# Side-chain replacements in a minibinder against GroES

The target is the co-chaperonin GroES from Thermodesulfovibrio yellowstonii.

Target sequence: MKIKPLKDRVVVKFSSEELEKTPGGIYVPDVAKEKPQKGTVVEIGSEVKEVKVGDTVLFDKYAGSKIKVDDVEYLIIKEEEILGIVEK

Starting binder sequence: SSKLTKLAKKNIKQIAGYIEAYKKAKAAGDPTTTVTTPTGTTLTAAELKESLEFRKWAAKLNAKKGVPGAKKAYKEIKELLS

Modelled complex:
């Protein structure tokens, strides 16, 4: 099944990757121990300009709306709430 | 500068609104009070602080890439949360 986002929305499938080291190798305080929010873009709306299908993106834990389709969780999020694209 | 994106510039511009939302939520004194962010979410002061920690980190990376305003935004959040 395909979810087609409207306008500036992006559909993201969450990454289930476990804990990564922080850049710089410093201790992570308990309050900052939140897992990074990242996922893979699976669909884009017609007005999306900065990201494309297949990109891995970082986003705020509190951004977007979660939906569940066929037991798979997706995030519908405005492009402007994407904090960055992970480059290899 | 060819690596700069409109998305990064938008993220930096949003930070001022998140700072103001955090200040409002903190001023309410009630940990359950929520404030609407520039991107339309409603968050408590604790949630806004957490969002600002991530945005501070992103702003630092964007400052290294030369994104306009990122260095200033990073410093503002750092002062606010210190």

All structures and outcomes described here are computed rather than measured, and real binding may differ.

## S51Q

The S51Q mutant, modelled in complex with the target, is seemingly a weaker binder than the parent (the best design so far, here the starting sequence). The replacement lengthens a polar side chain in the binder's second helix. Neither design is placed reliably on the target, so contacts cannot explain the decline, and S51 is kept.

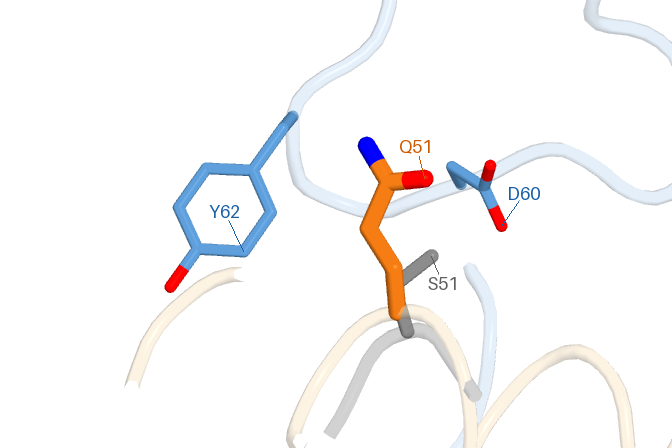
S51Q beside target D60 and Y62, with the old side chain in gray, the new one in orange and target residues in blue. In every panel, a dashed line is a polar contact in that particular model; a bond that most other predictions lack is treated as absent in the text.

## Q14Y + E50Y

Judged against the parent, Q14Y + E50Y confers essentially no change in predicted binding. Each binder helix gains a tyrosine, and the second loses a negative charge. The added aromatic surface does not yield a well-defined complex, and the pair is set aside.

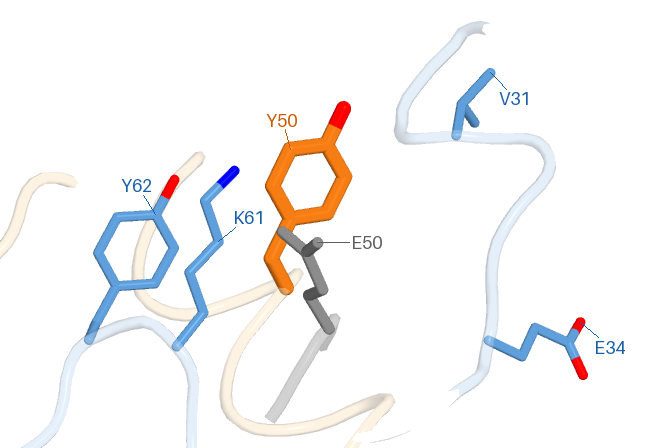
E50Y with target V31, E34, K61 and Y62.

## L7Y + E50F

Following L7Y + E50F, the target is expected to be bound less well than by the parent. Aromatic rings take the place of a leucine in the binder's first helix and a glutamate in its second. The binding mode remains uncertain, so the loss has no structural explanation. Neither replacement is kept.

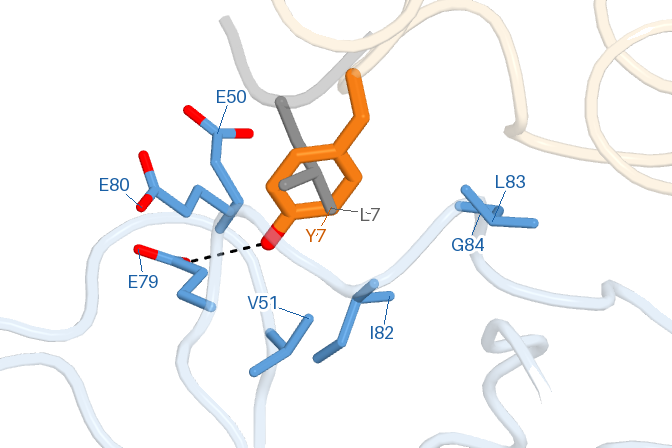
L7Y among target E50, V51, E79, E80 and I82.

## L7K + N11V

In the model, L7K + N11V appears to be a weaker binder than the parent. Within the binder's first helix, a hydrophobic position becomes charged and a polar position one turn away becomes hydrophobic. No dependable contacts show which change matters, and the parent stands.

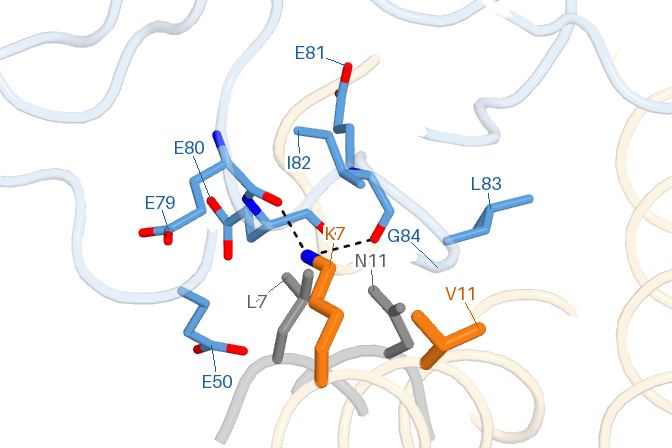
L7K + N11V with target E50 and the stretch from E79 to G84.

## L7K + R55F

Relative to the parent, L7K + R55F confers diminished predicted binding. The lysine in the first helix is now paired with a phenylalanine replacing an arginine in the second, and docking is still unresolved. Both mutants containing L7K fare worse, which may mean that lysine suits binder position 7 poorly, although it is not tested alone. The pair is dropped.

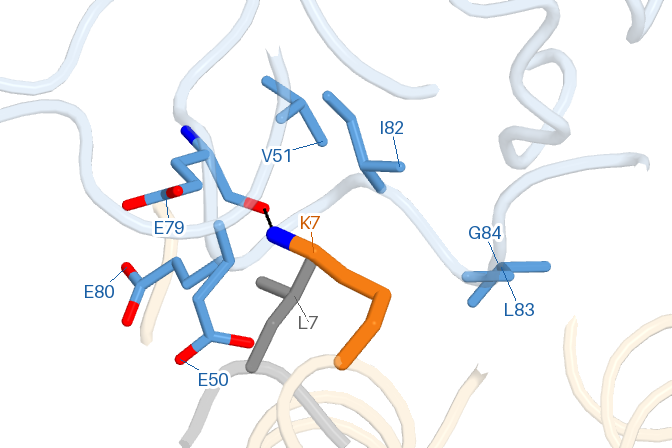
L7K near target E50, E79, E80 and I82.

## T39N

With T39N, the target is predicted to be bound more weakly than by the parent. A binder loop exchanges a branched, hydroxyl-bearing side chain for an amide. Without a trustworthy arrangement of the chains the cause is unknown, and T39 stays.

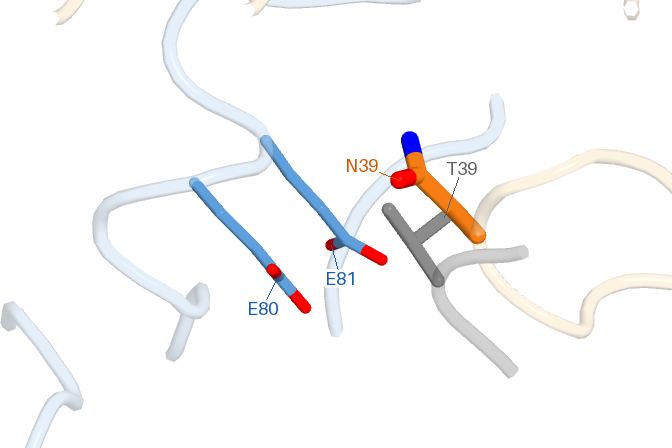
T39N beside target E80 and E81.

## L7I + N62F

The modelled L7I + N62F mutant is seemingly no different from the parent as a binder. The first replacement reshapes an aliphatic side chain in the first helix, and the other puts a ring in place of an amide in the second. The binder still has no settled position, and the parent is retained.

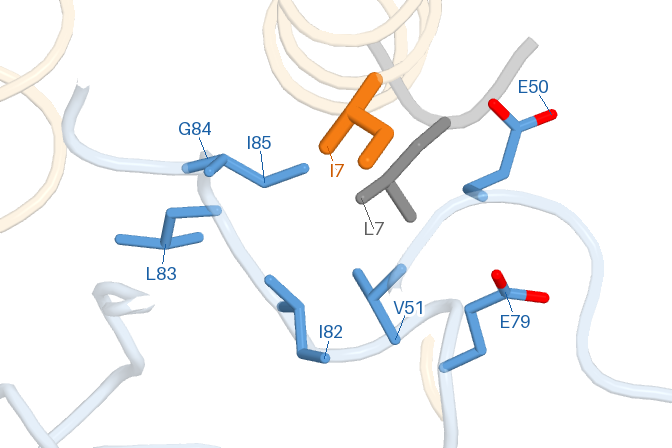
L7I with target E50, E79, I82 and I85.

## L7I + F54Q

Compared with the parent, L7I + F54Q confers improved predicted binding, and the complex is now defined well enough to interpret. In the first helix, binder I7 rests against target E50, E79, I82 and I85, while its backbone hydrogen-bonds to target E50. In the second, binder Q54 hydrogen-bonds to the backbone of target K33 and K61 and lies against target K35, P36 and D60.

A glutamine amide can satisfy exposed backbone groups in these target loops, as phenylalanine cannot. This is a plausible source of the gain, but neither replacement is tested alone, so the credit belongs to the pair. The mutant becomes the parent.

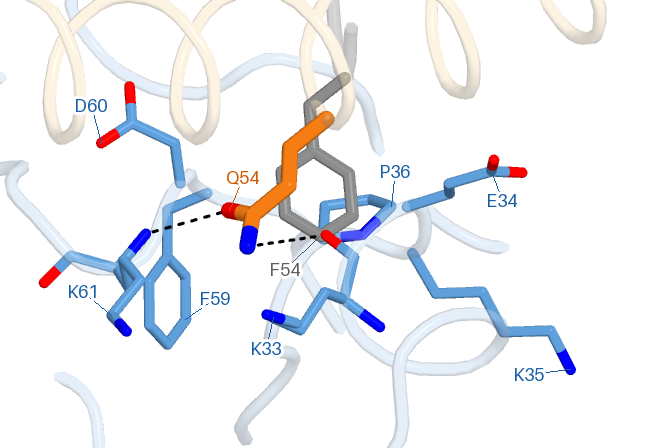
F54Q between target K33 to P36 and F59 to K61.

## T41K

Following T41K, the target is expected to be bound slightly better than by the parent. Binder T41, in the second strand, only grazes target Y62. The lysine lies along target A63 and hydrogen-bonds to the backbone of target G64, so its longer reach probably accounts for the small gain. T41K is carried forward.

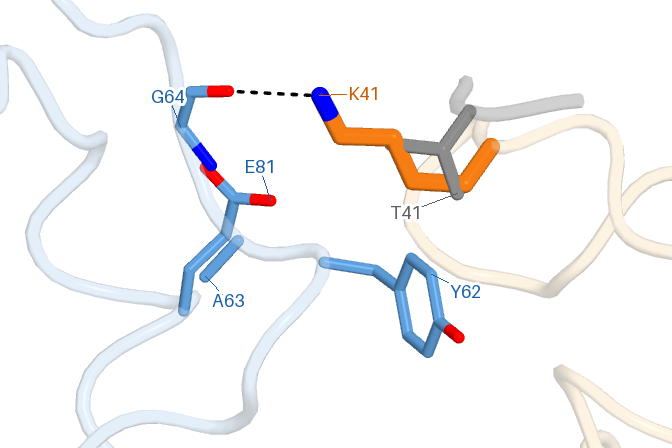
T41K with target Y62, A63, G64 and E81.

## Q54N + K65W

Modelled with the target, Q54N + K65W seems a weaker binder than the parent. Both positions lie in the binder's second helix. N54 preserves hydrogen bonding to the backbone of the target loops and extends it to target E34. W65, however, loses the hydrogen bond from binder K65 to the backbone of target I85 and makes only glancing contact there. Elsewhere, binder T39 gains a hydrogen bond to target E81, and binder K41 leaves target A63.

The lost bond to target I85 is a possible cause, though this mutant cannot separate the replacements. Neither is adopted.

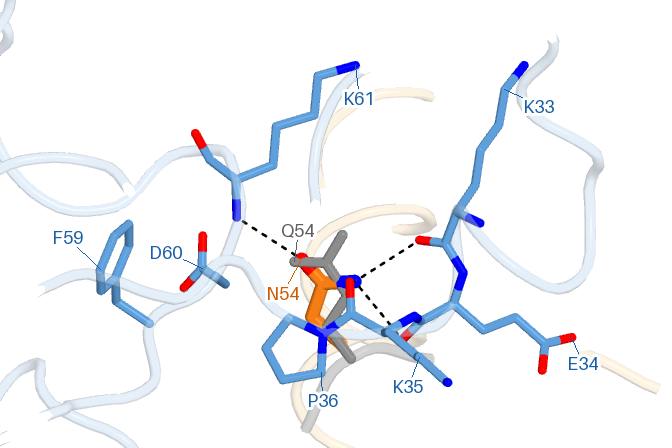
Q54N with target K33 to P36, D60 and K61.

## L4R + A16P

Judged against the parent, L4R + A16P confers stronger computed binding. Binder L4, in the N-terminal loop, touches target I85. The arginine keeps that contact, adds packing against target E50 and forms a salt bridge with target D55, despite approaching the positively charged target K52. The backbone of binder T5 also gains a hydrogen bond to target E50. Binder position 16, in the first helix, makes no persistent contact as either alanine or proline.

Arginine plausibly suits this site by combining an aliphatic stem with a charged tip. Proline may also act indirectly by altering the helix, so the gain cannot be assigned to one replacement. Both enter the parent.

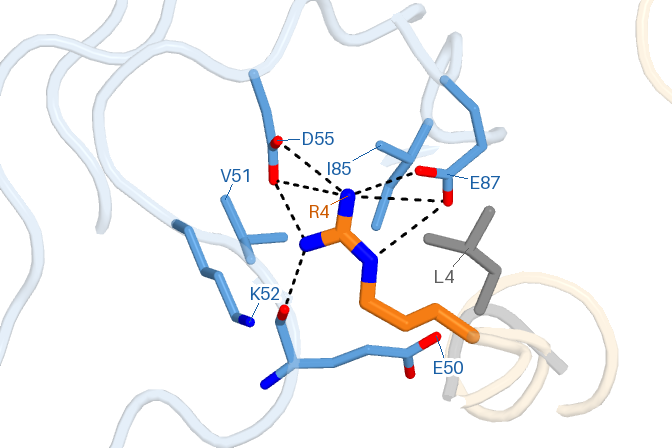
L4R among target E50, K52, D55 and I85.

## S51N + Q54L

After S51N + Q54L, the target is predicted to be bound far worse than by the parent. In the second helix, binder N51 retains the serine's hydrogen bond to target D60 and adds contact with target Y62. Binder L54 sits against target P36, Q37 and K61 but cannot make the glutamine's bonds to the target backbone.

The effects spread along the interface. Binder K41 gains a salt bridge with target E81, whereas binder T5 loses its bond to target E50 and binder I7 separates from target I82. Removing the amide at position 54 is a likely cause of the decline, although S51N may contribute. The parent is unchanged.

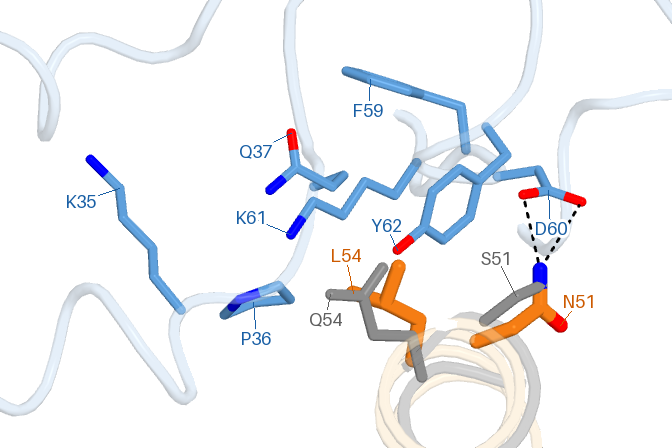
S51N + Q54L with target P36, Q37, D60, K61 and Y62.

## Q54N

The single mutant Q54N, modelled in the complex, seemingly binds about as well as the parent. The shorter amide hydrogen-bonds to the backbone of target K33, E34, K35 and K61 and still meets target P36 and D60. Either amide thus appears adequate, and additional bonding partners bring no evident benefit. The result also points to K65W as the liability in Q54N + K65W, though that mutant has an earlier parent. Q54 is retained.

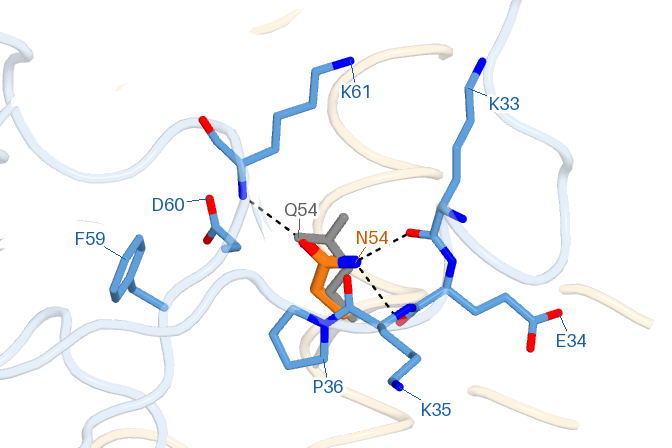
Q54N beside target K33, E34, K35 and K61.

## I7L + Q54N

Set against the parent, I7L + Q54N confers reduced predicted binding. Binder N54 makes the same contacts as in the single mutant. Binder L7 keeps its backbone bond to target E50 and its contact with target E79 and I82, but trades packing against target E50 for target E80. Binder K10 meanwhile loses both its packing and its salt bridge with target E80.

Because Q54N alone is neutral in this parent, I7L is the probable cause. Moving the side-chain branch outward may disturb how the first helix sits. The mutant is discarded.

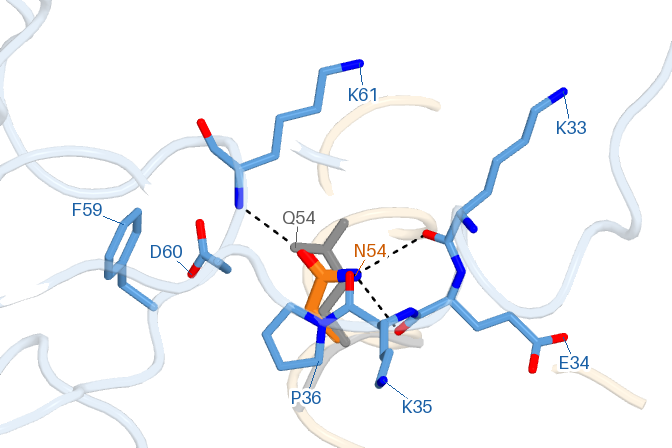
Q54N with target K33 to P36 and F59 to K61.

## K41R + Q54F

Following K41R + Q54F, the target is expected to be bound far more weakly than by the parent. Binder R41 hydrogen-bonds to the backbone of target Y62, giving up the lysine's contacts with target A63 and G64. Binder F54 lies against target V31, A32, Q37 and K61 without the glutamine's hydrogen bonds, and binder E50 comes close to the like-charged target E34.

As with leucine, a nonpolar residue at binder position 54 accompanies a large loss. This suggests that packing cannot substitute for the amide, although a cost from K41R is not excluded. Neither replacement is kept.

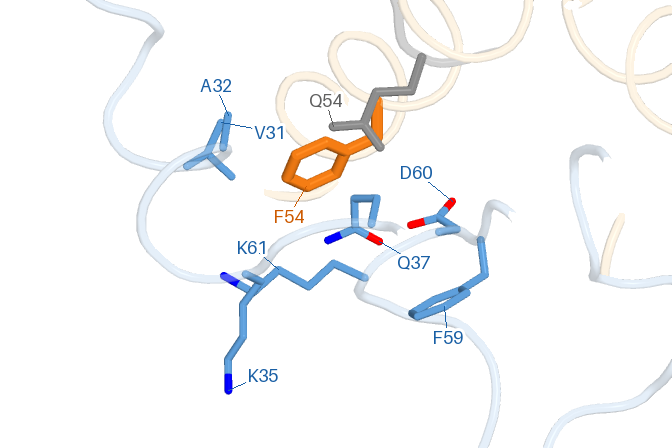
Q54F among target V31, A32, Q37 and K61.

## L4R + L7I + A16P + T41K + F54Q

The best design overall combines these replacements. It is predicted to bind far better than the starting design, and its interface is modelled with moderate confidence.

Final binder sequence: SSKRTKIAKKNIKQIPGYIEAYKKAKAAGDPTTTVTTPTGKTLTAAELKESLEQRKWAAKLNAKKGVPGAKKAYKEIKELLS

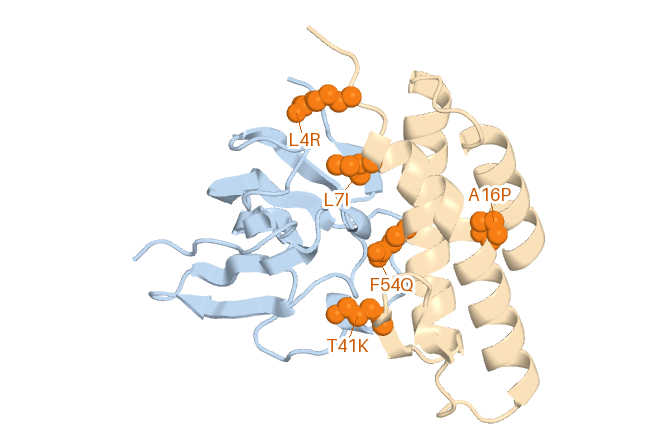
The whole final complex, with the target in pale blue, the binder in pale orange and side chains that differ from the start as orange spheres.

## What the target asks of a binder

The predictions favor an amide at binder position 54, glutamine or asparagine, that can bond to the target backbone around K33 and K61. They prefer isoleucine to leucine at binder position 7, against target E50, E79 and I82, and slightly prefer lysine to threonine at binder position 41, beside target A63 and G64. Arginine at binder position 4, reaching target D55, is favored in combination with proline at position 16.

Unchanged residues complete the modelled interface. The binder backbone from T5 to I7 bonds to target E50, binder K10 pairs with target E80, and binder E50 pairs with target K61. Binder S51 and R55 engage target D60, while binder N62 and K65 bond to the backbone of target L83 and I85, respectively.

The predictions argue most strongly against leucine or phenylalanine at binder position 54, and more tentatively against tryptophan at 65, although each is tested alongside another replacement. Overall, they favor polar side chains that reach the target's exposed backbone and charged groups, and they discourage trading those bonds for hydrophobic bulk.